User: The target is a DUF370 domain-containing protein from Bacillota, possibly just one domain of it, and the binder is a nanobody. What chemical problem does the site pose?

Target sequence: MLLHIGGDTVVRTGDIIGIFDMDTSTVGKATRDFLTKAEQQKRVQYVNYDLPKSYVLTKETVYISPLNVSTLIKRWK

Starting nanobody: QVQLVESGGGLVQPGRSLRLSCAASGYDISYSLMAWYRQAPGKQRELVASINSDGNAAYADSVKGRFTISRDNGKNTVYLQMNSLKPEDTAVYYCNVPLLGYWGQGTQVTVSS

Co-folded model of the target and the binder:
């Protein structure tokens, strides 16, 4: 099953580890360090350049989405 | 502590140019997407330009051909060159690290005849 996470980007729901709100999740140092390291390793993919609202974590890639978590959950069915 | 400090704003006549700077401290911008946003009175904050770690830039349609974003990782600084300024460009301009939600305090740009 595919989840549409904004723009032309879709992700297999079976690959999704978690969906996180950008503003509340990045308050903690551990999350910021993880995201910074992921970007340094080229594992971050921006769906587009609208203001980020959520990130979708998979094993290999962190997707930065302009859609909020409630929208993504609705699409998940 | 991460700090983004914007500078270079001011009052200018239409058609003139300004160059904004964003000096980062406490965070190495070399690997990050960096962005400029702006907010006019009574409006929502909107993307102006972004530049990724490889130097590839994207622009809002309203500023394409007039504004140029660039980065100098050695100085830990991002720039926004604003040419052919219009009254509609009047706003507070913010530097931002979108991945981590770091924001500067902003610099005012006013374009008025």
């Amino acid at each position: 099953m595919l989840l549409h996470i904004g723009g032309d980007t879709v992700v297999r729901t079976g690959d999704i580890i978690g969906i996180f709100d950008m503003d509340t999740s990045t308050v903690g140092k551990a999350t910021r360090d993880f995201l910074t390291k992921a970007e340094q390793q080229k594992r971050v993919q921006y769906v587009n350049y609208d203001l980020p609202k959520s990130y979708v974590l998979t094993k290999e890639t962190v997707y930065i989405s302009p859609l909020n978590v409630s929208t993504l959950i609705k699409r998940w069915k | 502590q991460v700090q983004l400090v914007e500078s270079g704003g001011g009052l200018v006549q239409p058609g003139r140019s300004l160059r904004l700077s964003c000096a980062a401290s406490g965070y190495d911008i070399s690997y990050s997407l960096m962005a400029w946003y702006r907010q006019a009175p009574g409006k929502q904050r909107e993307l102006v330009a972004s530049i990724n770690s490889d130097g590839n830039a994207a622009y809002a349609d309203s500023v394409k051909g007039r504004f140029t974003i660039s980065r100098d990782n050695g100085k830990n600084t991002v720039y926004l060159q604003m040419n052919s300024l219009k009254p509609e460009d009047t706003a507070v301009y913010y530097c931002n690290v979108p991945l981590l939600g770091y924001w500067g305090q902003g610099t005012q740009v006013t374009v008025s005849s």

Model: It mixes oily and charged groups. A target helix carries L35 among R32, E39 and Q40, while nearby strands and loops offer Y46, Y49, L51, P52 and I64. A binder has to cover nonpolar surface without burying charges unpartnered. All structures and binding effects here are computed, not measured. Numbering is sequential along each chain, not an antibody scheme. Each candidate is compared with the parent, the best design so far.

User: Tell me whether the CDR3 swap Y102N affects predicted binding.

Model: It doesn't appear to, so the parent stays. The tyrosine lies against target R32 and hydrogen-bonds to it, whereas asparagine makes no lasting contact. The pose also shifts, losing contacts with target Y49 and L51 but gaining others with E39, K42 and M22, which may compensate.

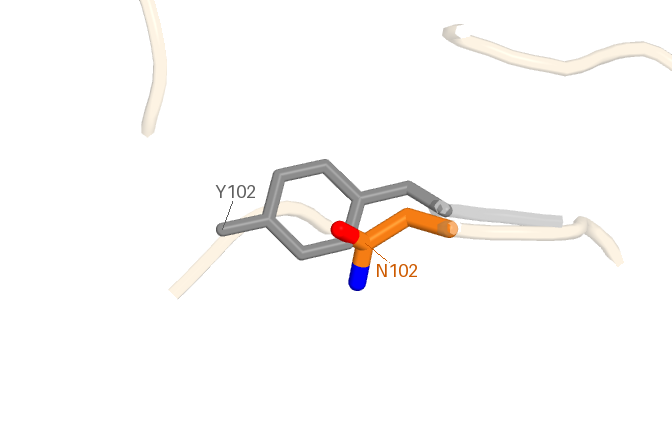
Y102N with the old binder laid onto the new pose: old side chain gray, new one orange, and no target residue (otherwise blue) near enough to draw. Here and below, any dashes link polar atoms that lie close in one sampled model; the text goes by what most predictions agree on, which may be fewer bonds.

User: Characterise the outcome of S32P in CDR1.

Model: Predicted binding is impaired. The serine hydrogen-bonds to target E39, and with proline no reliable pose emerges. Proline lacks a hydroxyl and constrains the backbone, and either could matter.

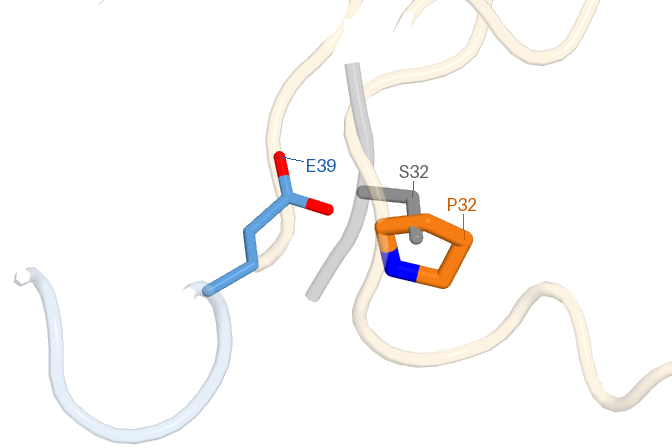
S32P beside target E39.

User: Does D54G in CDR2 gain or lose affinity?

Model: It gains predicted affinity and becomes the parent. The aspartate's salt bridge with target K42 disappears, and glycine has no steady partner. The binder resettles: its Y27 hydrogen-bonds to target E39, and its framework Y37 leaves target L51 to bond with D23, while contacts with target Y49 are lost. The salt bridge may have been holding a less favorable pose.

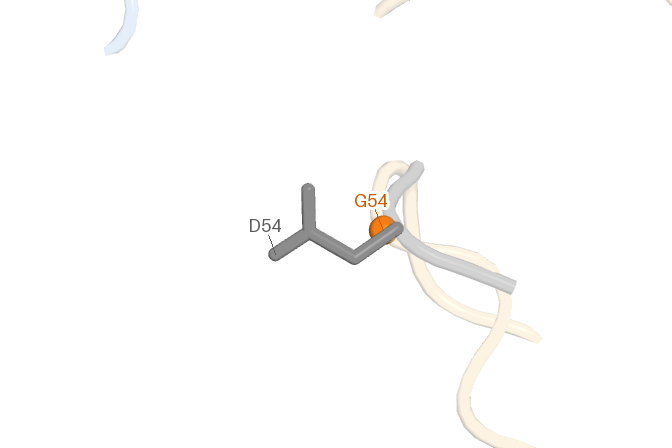
D54G with the old binder laid onto the new pose and no target residue near enough to draw.

User: Would Y27S with D28T, both in CDR1, improve our hit?

Model: Yes, an improvement is predicted, and both carry forward. Position 27 gives up its hydrogen bond to target E39, and position 28 has no steady contact before or after. The contacts don't explain the gain, and neither swap can be credited alone.

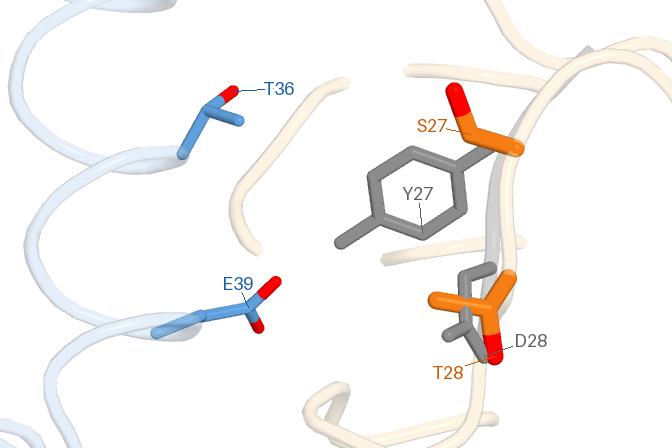
Y27S and D28T near target T36 and E39.

User: Does A58L in CDR2 affect binding?

Model: It seems to: modelled binding weakens sharply. The alanine nestles against target D50 and L51, while the leucine candidate has no trustworthy pose. There is probably too little room for a larger side chain.

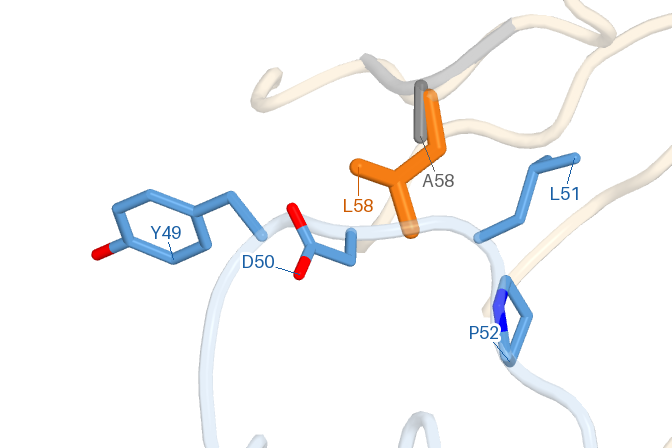
A58L laid onto the parent's pose, by target Y49, D50, L51 and P52.

User: How would you characterise S32G in CDR1?

Model: Predicted binding is greatly impaired. Glycine loses the serine's hydrogen bond and only grazes target E39, and binder L99 loses contact with target V62. Since proline also fares poorly, the hydroxyl looks important.

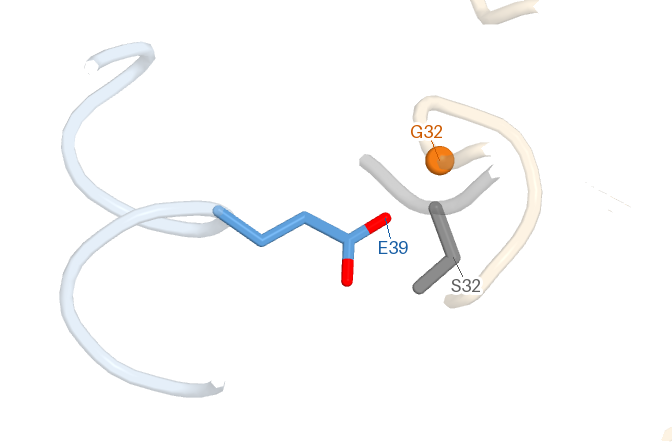
S32G beside target E39.

User: Explain whether P98L in CDR3 gains or loses affinity.

Model: Neither; computed affinity is about conserved, and the parent stays. Proline rests on target M22, and leucine reaches P52 as well. Meanwhile, binder L33 trades target M22 for I64. The extra nonpolar contact brings no clear benefit.

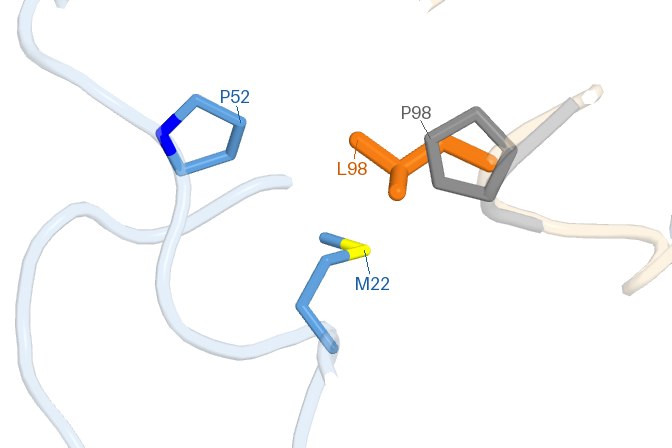
P98L with target M22 and P52.

User: Would T28D in CDR1 with P98A in CDR3 improve on the parent?

Model: No, the prediction is a lateral change, and neither is kept. Position 28 still has no steady partner. Alanine only brushes target M22, where proline sat against it, but binder L33 picks up target I64, possibly offsetting that loss.

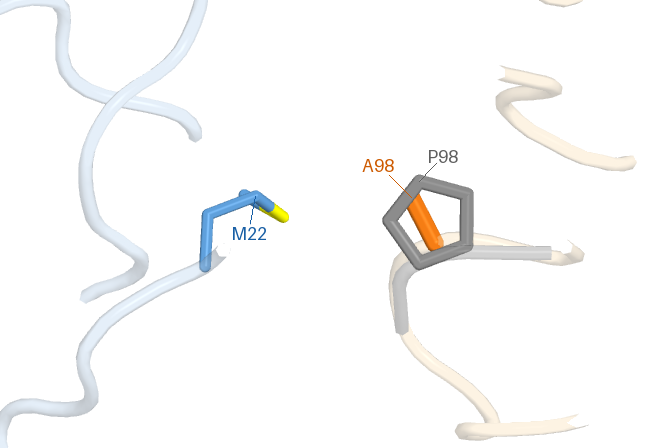
P98A beside target M22.

User: Tell me whether Y31T in CDR1 with S53L in CDR2 affects binding.

Model: It seems to: predicted binding falls steeply. In the parent, Y31 lies across target E39 and Q40, and S53 skims target Y46. The candidate has no dependable pose. Losing the ring or crowding Y46 could be responsible, but the pair doesn't separate them.

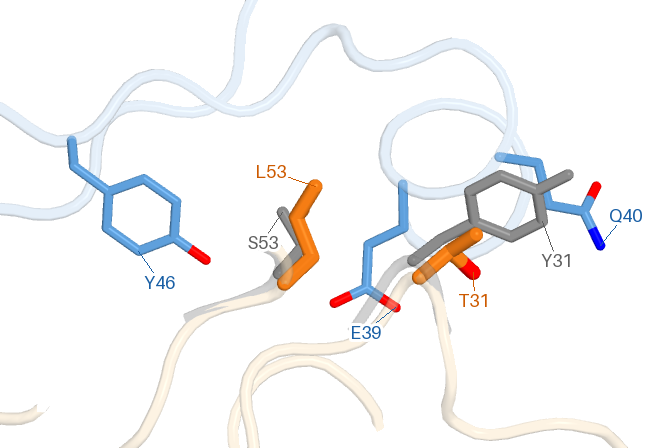
Y31T and S53L with target E39, Q40 and Y46.

User: Characterise S50D with Y59H, both in CDR2.

Model: Modelled binding is severely impaired. Binder S50 sits against target P52, and binder Y59 just reaches target L51. After the swaps, the binder cannot be placed with confidence. A carboxylate pressed against proline could be costly, though the histidine may contribute.

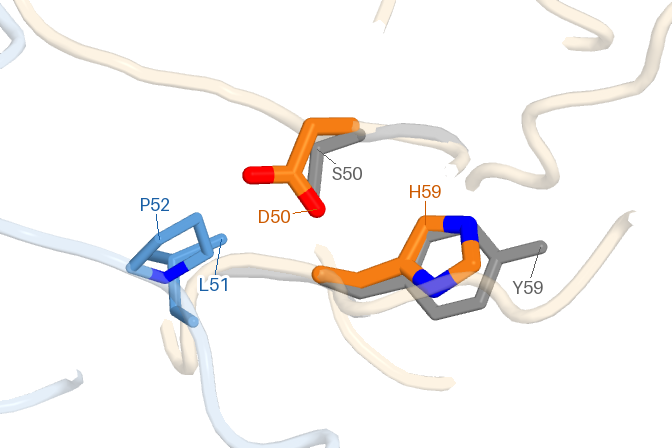
S50D and Y59H with target L51 and P52.

User: Does P98M in CDR3 gain or lose affinity?

Model: It gains in the prediction and becomes the parent. Methionine keeps target M22 and adds P52. Binder L33 moves from target M22 to I64, and binder L47 loses target P52. Leucine reaches the same partners without a gain, so contacts alone don't explain this; the flexible, unbranched methionine may fit better.

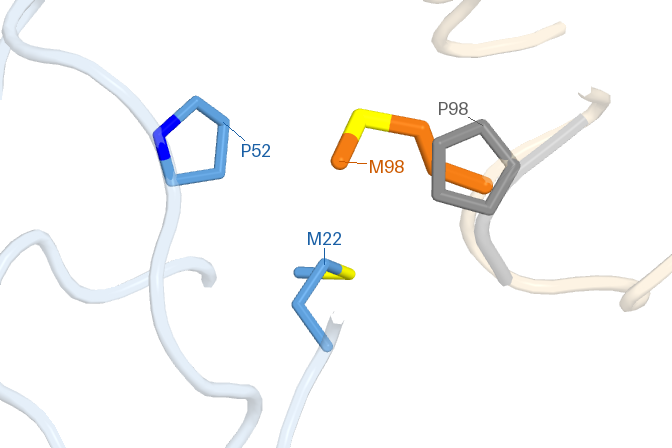
P98M with target M22 and P52.

User: Would L33K in CDR1 improve our hit?

Model: No, a major setback is predicted. The leucine touches target Y46, P52 and I64, and its backbone hydrogen-bonds to E39. Lysine yields no credible pose, probably because it brings a charge into that nonpolar cluster.

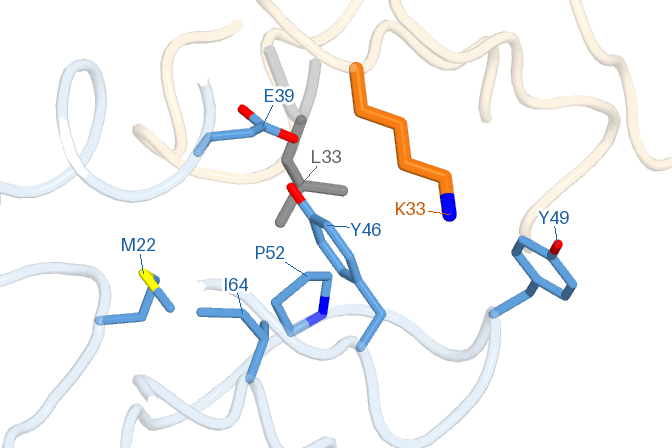
L33K among target M22, E39, Y46, Y49, P52 and I64.

User: Does A58N in CDR2 affect binding?

Model: It seems to: computed binding is far weaker. Alanine's fit against target D50 and L51 gives way to an uncertain pose. Polar asparagine fares like oily leucine, which points to size as the problem.

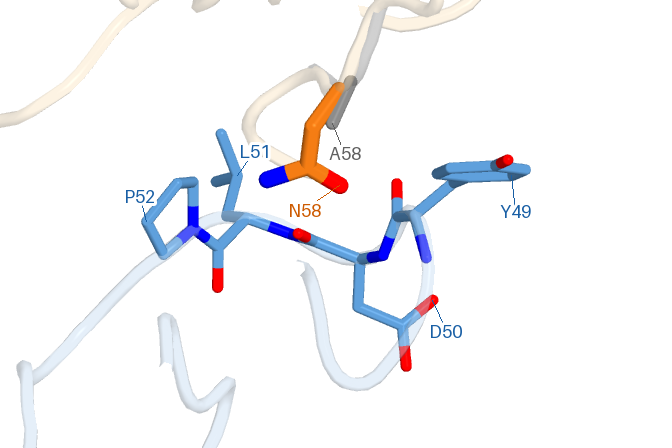
A58N laid onto the parent's pose, by target Y49, D50, L51 and P52.

User: Characterise the outcome of Y102H in CDR3.

Model: Predicted binding is impaired. The tyrosine lies against target R32, but histidine makes no lasting contact, and binder L100 loses its backbone hydrogen bond to that arginine. The larger ring may steady R32 in this pose; asparagine was tolerated in an earlier parent, with a shift in pose.

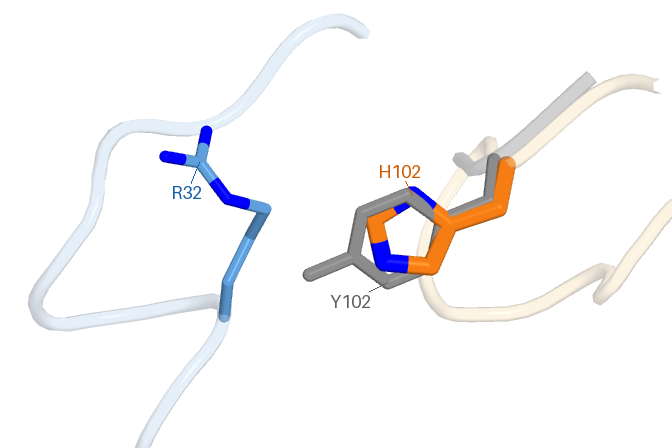
Y102H beside target R32.

User: Explain whether Y102R, at the same position, gains or loses affinity.

Model: It loses modelled affinity. Tyrosine's contact with target R32 is replaced by a positive charge close to another, so repulsion is a likely contributor.

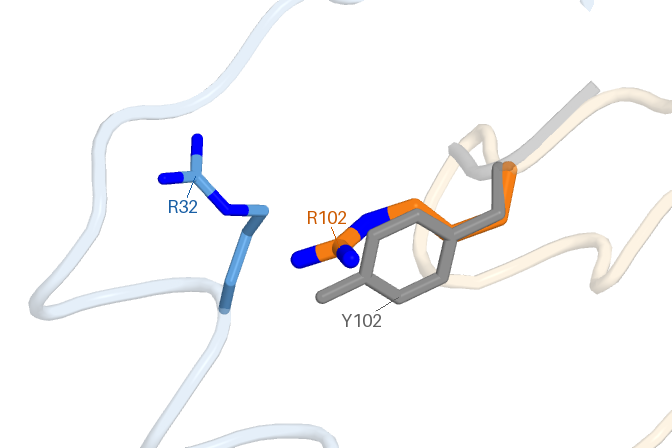
Y102R beside target R32.

User: Would L100H in CDR3 improve on the parent?

Model: No, it is a predicted setback. Leucine packs against target R32 and L35. Histidine keeps the backbone hydrogen bond to R32 but trades that packing for contact with T36 and hydrogen bonds to T36 and E39. Binder L99 also loses target V44. The new polar bonds apparently don't repay the lost nonpolar cover.

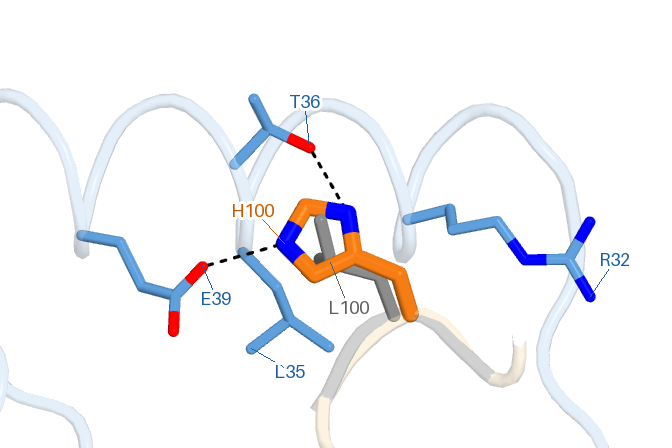
L100H with target R32, L35, T36 and E39.

User: Tell me whether Y59E in CDR2 with L99M in CDR3 affects binding.

Model: It seems to: predicted binding improves, and both join the parent. Position 59 only grazes target L51 either way. At 99, methionine keeps target M22, Y55, V62 and I64, drops E39 and V44, and adds L35. Binder L33 loses its backbone bond to target E39. A better nonpolar fit is plausible, but neither swap is isolated.

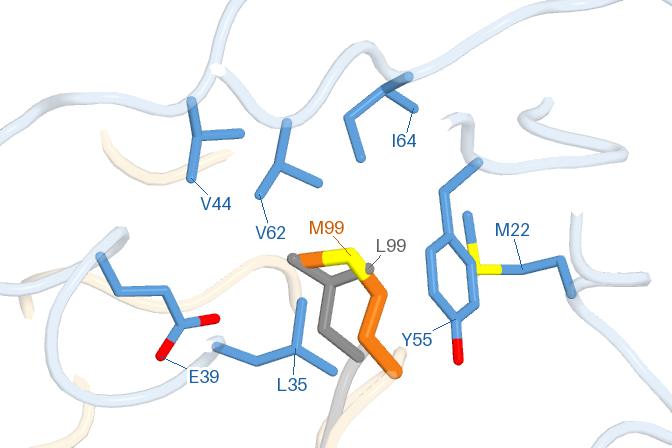
L99M among target M22, L35, E39, V44, Y55, V62 and I64.

User: Characterise M98F with Y102I, both in CDR3.

Model: Computed binding is heavily impaired. The parent's M98 contacts target M22 and P52, and its Y102 contacts target R32, but the candidate has no convincing pose. A rigid ring may crowd position 98, isoleucine may serve R32 poorly, or both.

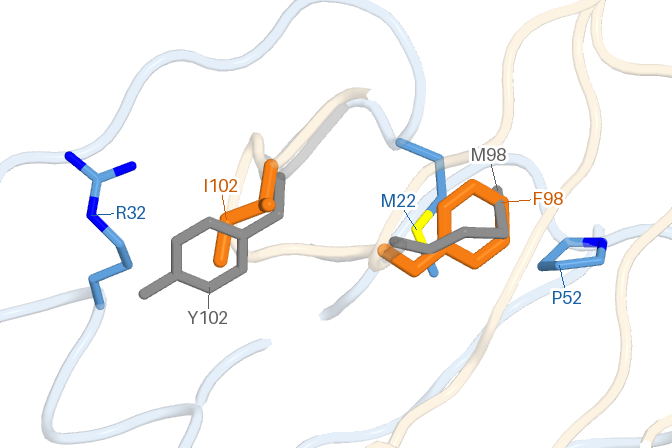
M98F and Y102I with target M22, R32 and P52.

User: Does Y31K in CDR1 with A58M in CDR2 gain or lose affinity?

Model: It loses a great deal of predicted affinity, and the parent stays. Y31 covers target E39 and Q40, and A58 meets target D50 and L51; with both replaced, no reliable pose remains. Earlier enlargements at 58 make methionine a suspect, leaving lysine's effect unknown.

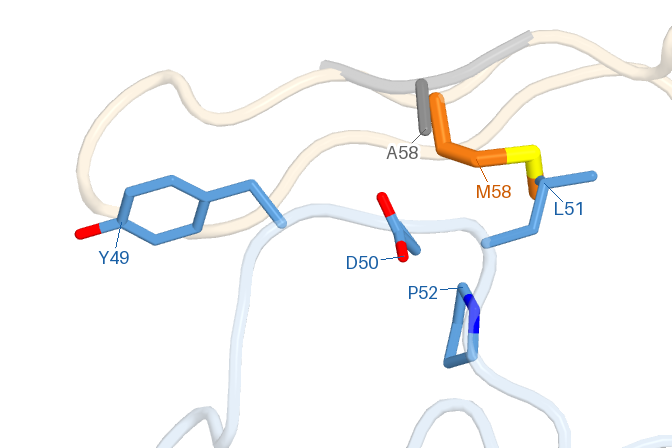
A58M laid onto the parent's pose, by target Y49, D50, L51 and P52.

User: Which design is best overall?

Model: The one carrying Y27S, D28T, D54G, Y59E, P98M and L99M. It is predicted to bind far better than the start, with a confidently modelled interface.

Final nanobody: QVQLVESGGGLVQPGRSLRLSCAASGSTISYSLMAWYRQAPGKQRELVASINSGGNAAEADSVKGRFTISRDNGKNTVYLQMNSLKPEDTAVYYCNVMMLGYWGQGTQVTVSS

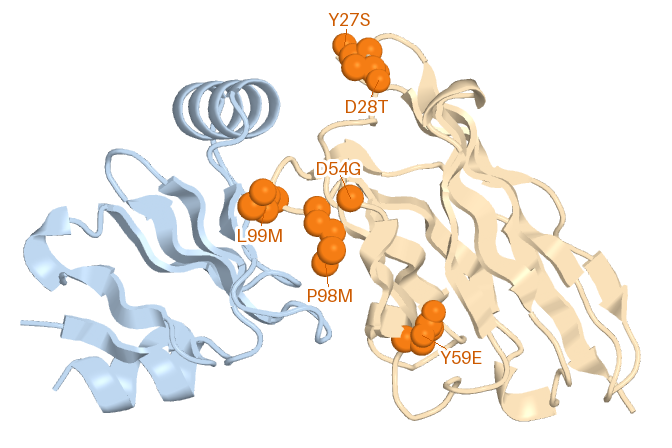
The final complex, target pale blue and binder pale orange, with side chains that differ from the start as orange spheres.

User: What does this target want from a binder?

Model: The predictions favor a nonpolar center. Binder L33 covers target Y46, P52 and I64; M98 meets target M22 and P52; M99 reaches target M22, L35, Y55, V62 and I64; and L100 covers target L35 while its backbone bonds to R32.

Around that center, they favor serine at binder position 32 for its hydrogen bond to target E39, tyrosine at 102 against target R32, and a small alanine at 58 against target D50 and L51. Binder Y31 and S50 also look worth keeping, though they were only changed in pairs. Framework Y37, bonded to target D23, is untested.

They disfavor bulk at binder position 58, lysine at 33, a positive charge beside target R32, and trading nonpolar packing at 100 for hydrogen bonds. A polar contact is not automatically worth keeping: predicted binding improves when the salt bridge to target K42 is removed.